Substitutions in a minibinder against a bacterial tRNA-binding domain

The binder covers a surface made mostly of loops, along with short stretches of strand and helix. On this bacterial tRNA-binding domain-containing protein, that surface mixes hydrophobic side chains, glycine-rich segments with accessible backbone, and charges of both signs. All structures here are computed, and every effect on binding comes from calculation rather than experiment.

Target sequence: MIFNFIKSIFKGGSDKSNEKECCGGCHNHAVDLGLSDEDRAKLQVVADSVVVGKIESIRPHSSEKVTKVQVTECDLGNGKTEQILCGGANIAEGQIVPVATLGTDLGGGFIIGERDIRGEVSRGMICARQEIGLTEIEAEKDGIWIMPAALESKLGLPVNQL

Starting binder, 91 residues: DEELDELVELLAQLSDEDIREVFNYVYQLAPEARKRMRESGYGYEDVAYALRQGDRERAKEALRRSGIADVYLGDLGEEIEELIRRLLRRQ

At the outset, the binder's second helix lays E21, N24, Y25, Y27, Q28 and L29 along the target's G109 to I117 stretch. The third helix reaches target G87, E131 and D142, while binder D75, E78 and E79 meet target K65, T67 and R118. Each round alters the working design, meaning the best one so far, and is compared with it.

Round 1 is E82->R, which on this prediction would make binding stronger. Neither side chain keeps a lasting contact with the target from this spot in the seventh helix, so the contacts do not explain the gain. R82 joins the working design.

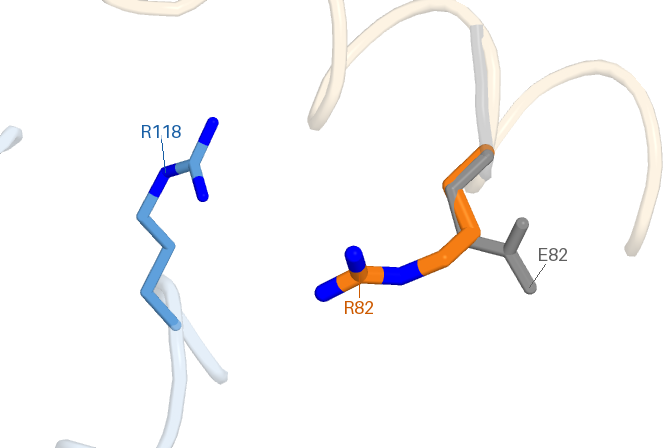
E82->R near target R118, with the old side chain in gray, the new one in orange and the target in blue. These views use one predicted model apiece and draw its polar contacts as dashes; some don't hold up in repeat predictions, and the text doesn't count them.

Round 2 is N24->K/G43->S/D46->Q, and the predicted effect on binding is a large reduction. The variant cannot be placed reliably on the target. Binder N24 had hydrogen bonded to the backbone of target G109 and rested against F110, whereas loop residue G43 and fourth-helix D46 had no regular contact. A long, charged lysine may suit position 24 poorly, but any of the three could be responsible. None is kept.

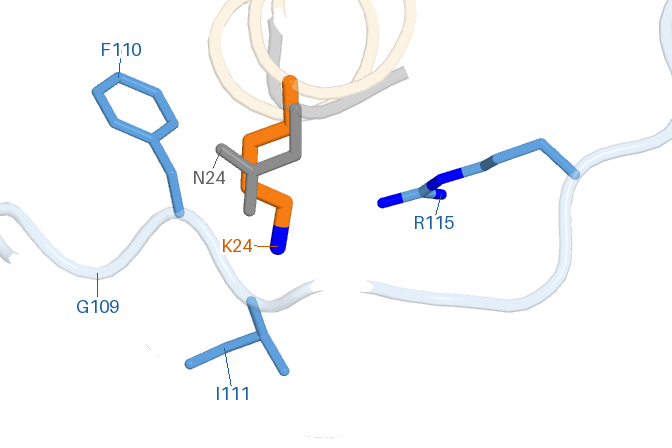
N24->K with target G109, F110, I111 and R115.

Round 3 is N24->L/Y27->M/G41->L, and in the model the interaction is severely undermined. Again no dependable bound arrangement emerges. Leucine cannot supply the side-chain hydrogen bond of N24, and methionine removes the ring that Y27 set against target F110. Binder G41 makes no lasting contact, though replacing a loop glycine can strain a fold. These possibilities cannot be separated, and the set is dropped.

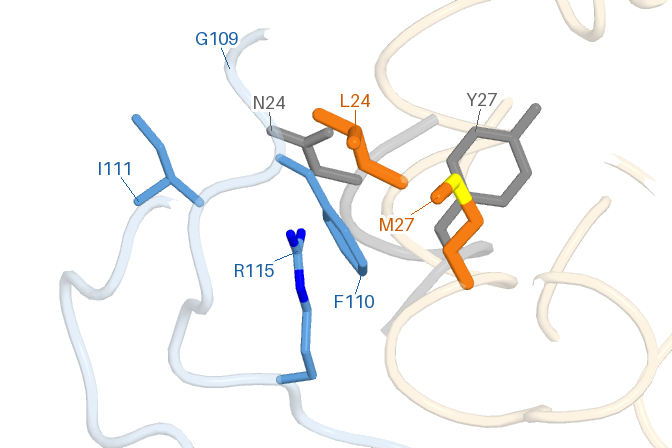
N24->L and Y27->M with target G109, F110, I111 and R115.

In round 4, E45->L is introduced into the binder's fourth helix, and predicted binding is greatly weakened. Neither glutamate nor leucine holds a persistent target contact in this comparison, which leaves the loss unexplained. E45 stays.

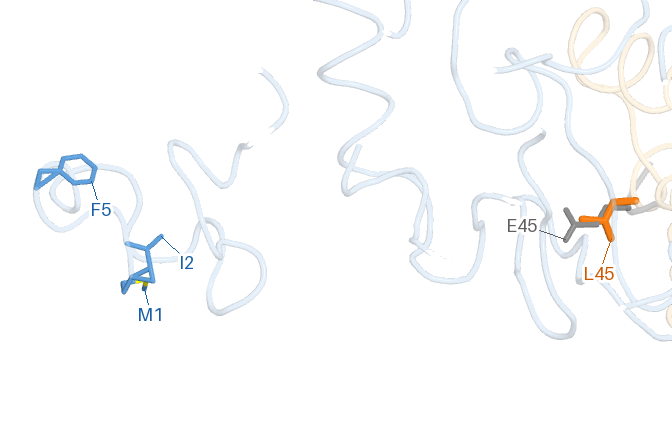
E45->L with target M1, I2 and F5.

Round 5 is Q28->K, which by calculation would make binding much weaker. Binder Q28 lies against target F110, I112 and R115, hydrogen bonding to R115 and to the backbone of G113 and G124. With lysine, the complex is no longer modelled with confidence. An amide both donates and accepts hydrogen bonds, while lysine only donates and would bring a positive charge beside R115, so it probably cannot sustain this network. Q28 is retained.

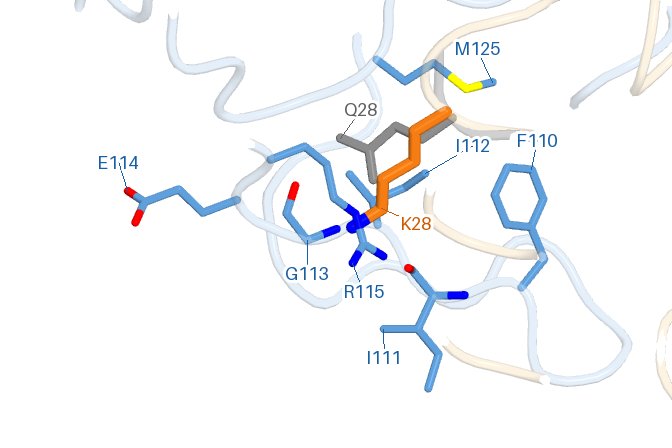
Q28->K, laid onto the earlier design's pose, with target F110 through R115 and M125.

Round 6 is E21->M, and its computed effect on binding is a steep reduction. Binder E21 forms a salt bridge with target R115, which uncharged methionine cannot reproduce, and the variant finds no trustworthy placement. The ion pair may help anchor the second helix. E21 remains.

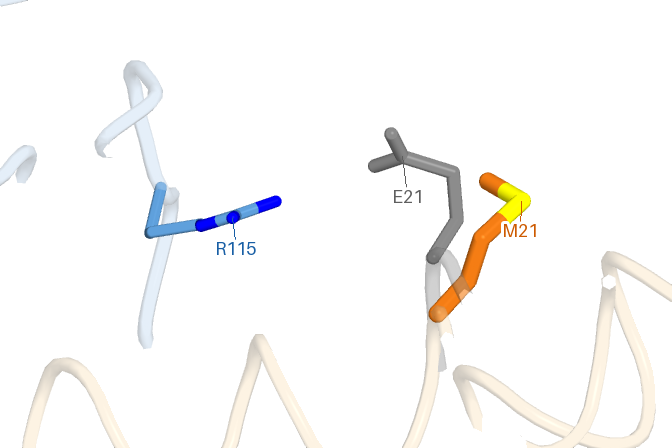
E21->M with target R115.

Round 7 is P31->M, through which the modelled interaction is reinforced. Proline, early in the binder's third helix, touched target G87, while methionine reaches G88 and G143. Glycines leave room against the backbone that a long, flexible, nonpolar side chain can plausibly fill. Elsewhere, binder Y25, Y27 and M37 gain contact with target D116, M125 and F110, respectively. Binder Q28 stops packing against F110 and R115, and R34 leaves F110, so the benefit may involve a wider resettling. M31 is carried forward.

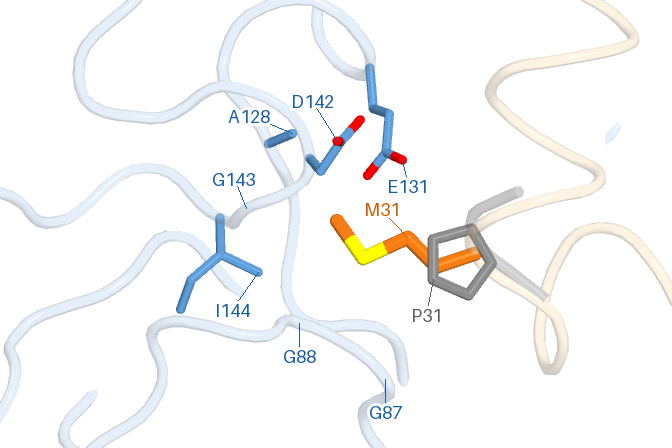
P31->M with target G87, G88, A128, E131, D142, G143 and I144.

When R36->K is introduced in round 8, predicted binding is essentially unchanged. This third-helix position keeps its positive charge and does not engage the target with either residue, which fits the neutral result. The working design keeps R36.

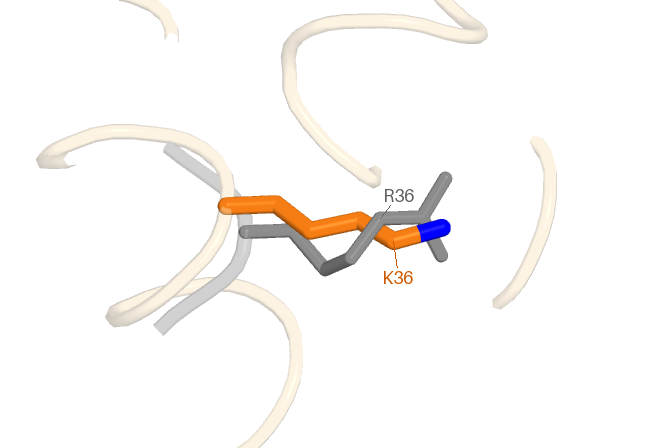
R36->K, with no target residue near enough to be drawn.

Round 9 is Y25->W/Q28->M/E79->D, which on this prediction would make binding far weaker. No reliable complex is obtained. Binder Y25 had lain against target R115 and D116 and hydrogen bonded to the D116 backbone, and E79 had met I117 and R118. Tryptophan is bulkier and lacks tyrosine's hydroxyl, aspartate has a shorter reach, and methionine gives up the polar network of Q28. That last loss would echo round 5, but no single substitution is isolated. All are discarded.

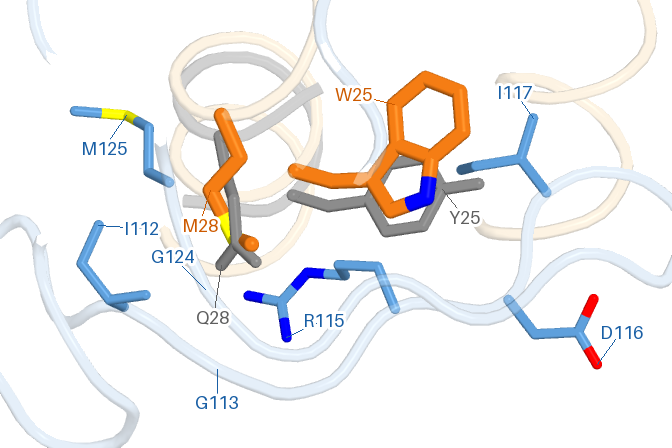
Q28->M and Y25->W with target I112, G113, R115, D116, I117, G124 and M125.

Round 10 is E21->R, and the expected effect on binding is a large reduction. The salt bridge to target R115 disappears and arginine finds no other partner. Binder R20, Y25 and Y27 lose their packing against target G109, D116 and M125, respectively. New contacts, including binder Y27 with target F3, apparently do not compensate. The substitution is not adopted.

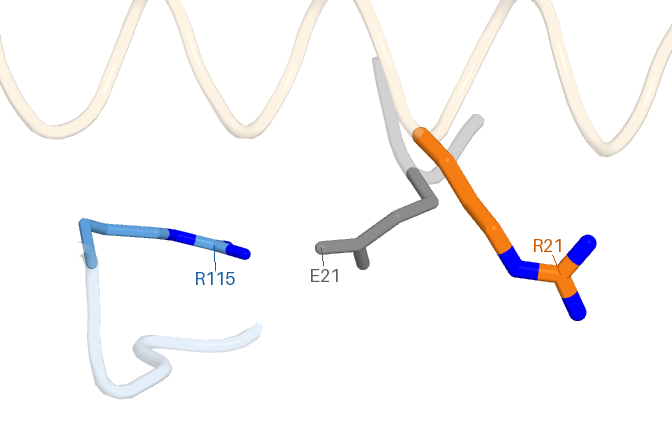
E21->R with target R115.

Round 11 is E21->K, and the predicted interaction is undermined, though less severely than with arginine. Lysine also fails to engage target R115, and the same R20, Y25 and Y27 contacts go, while binder Q28 regains its packing with target F110 and R115. The working design is unchanged.

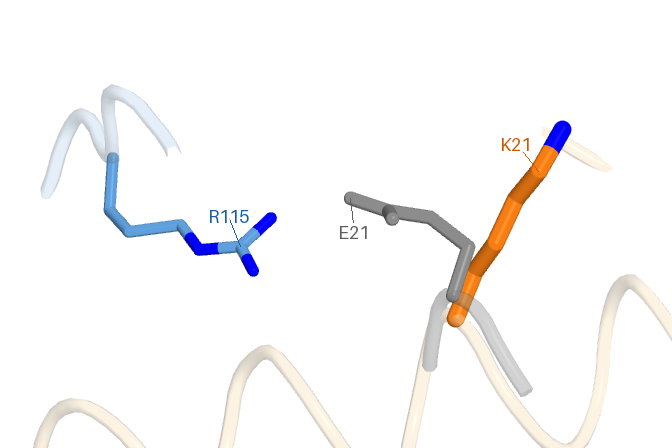
E21->K with target R115.

When E21->S is introduced in round 12, modelled binding is greatly weakened. Serine makes no lasting contact, and binder R20 and Y25 again lose their packing with target G109 and D116. Since neutral and positive replacements all fare worse, the missing salt bridge is a likelier common cause than repulsion from R115. E21 is kept.

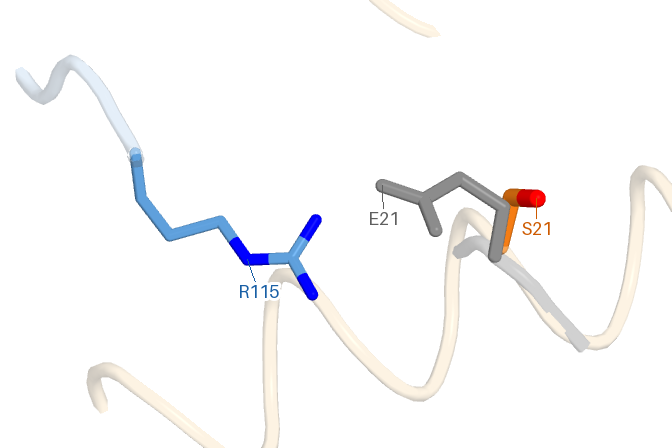
E21->S with target R115.

Round 13 is A30->S/D75->E/E79->D, which by calculation would make binding stronger. Binder loop position 30 has no regular target contact before or after. In another loop, D75 had only hydrogen bonded to target T67. The longer E75 keeps that bond, lies along V66, T67 and K68, and hydrogen bonds to the backbone of T67 and K68, while its own backbone bonds to R118. Binder D79 preserves the contacts of E79 with I117 and R118, adds a salt bridge to R118, and no longer sits close to the like charge of target D116. This round cannot apportion the credit, and all three substitutions enter the working design.

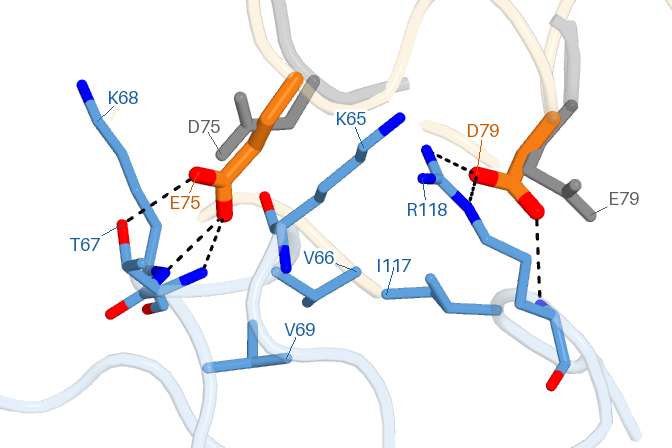
D75->E and E79->D with target K65 through V69, I117 and R118.

Round 14 is D79->E, and its predicted effect on binding is neutral. Glutamate keeps the contacts with target I117 and R118 but loses the salt bridge and again approaches D116. The backbone bond from binder E75 to R118 also goes. Those details seem to matter little, suggesting that the previous gain owes more to E75 or S30, with the contacts pointing toward E75. D79 stays.

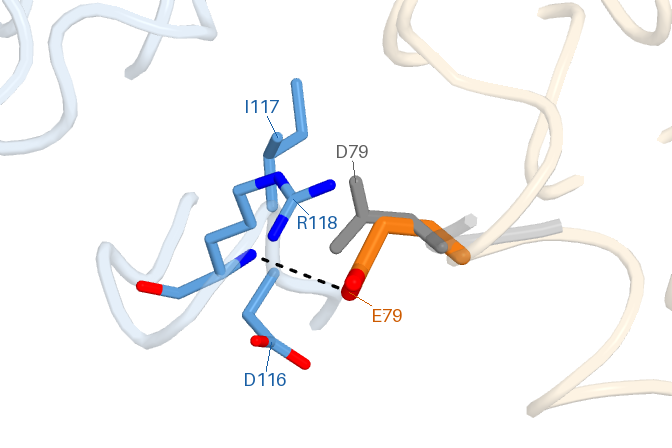
D79->E with target D116, I117 and R118.

Round 15 is N24->D/R34->S/E39->D, and the computed interaction is badly undermined. Binder D24 still touches target F110 and adds a hydrogen bond to the I111 backbone, while position 39 remains out of contact. R34 had lain against target M125 and E131 and formed a salt bridge with E131. Serine instead touches F110 and offers E131 only a hydrogen bond. Binder K35 switches from target D142 to E136, and binder Y27 and L29 lose target M125 and L85. Losing arginine's reach and charge is a plausible cause, though it is not tested alone. The set is dropped.

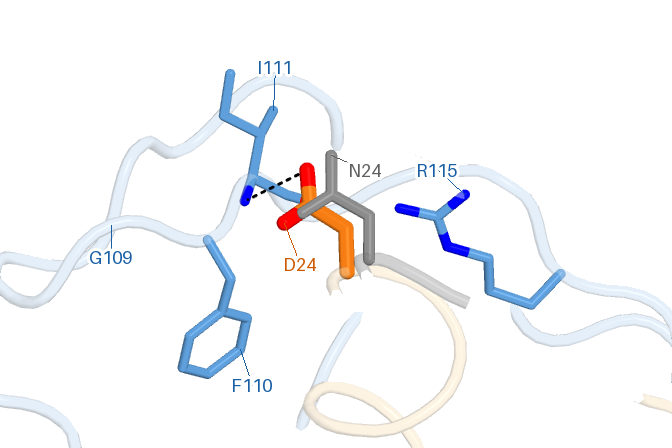
N24->D with target G109, F110, I111 and R115.

The best design overall is the one from round 13, carrying A30->S/P31->M/D75->E/E79->D/E82->R. Its interface is modelled with confidence, and its predicted binding is far better than that of the starting binder.

Final binder: DEELDELVELLAQLSDEDIREVFNYVYQLSMEARKRMRESGYGYEDVAYALRQGDRERAKEALRRSGIADVYLGELGEDIERLIRRLLRRQ

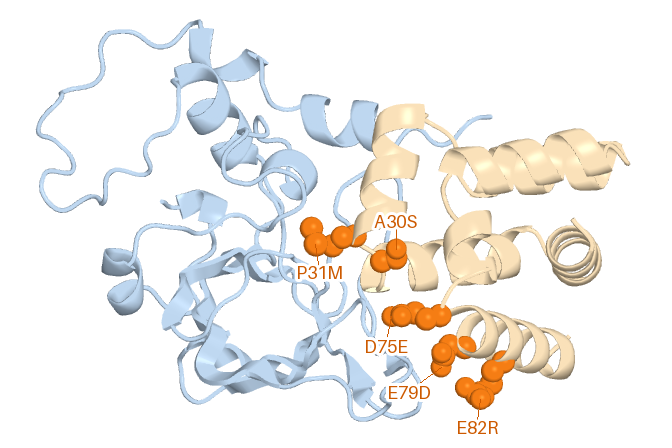
The whole final complex, with the target in pale blue, the binder in pale orange and side chains that differ from the start as orange spheres.

Against this target, the predictions most clearly favor glutamate at binder position 21 to pair with target R115, glutamine at 28 to hydrogen bond with R115 and the G113 and G124 backbone, and methionine over proline at 31 to fill the space by G87, G88, G143 and I144. Evidence from combined substitutions also supports glutamate at 75 along target V66 to K68, N24 and Y27 against F110, Y25 against R115 and D116, and arginine at 34 for E131. Either acid serves at 79, and either lysine or arginine at 36. R82 and E45 are favored without a clear explanation, although E45 does touch target I2 in the final model. The predictions argue against removing the negative charge at 21, placing lysine at 28, or assuming that a position without lasting contacts is free to change.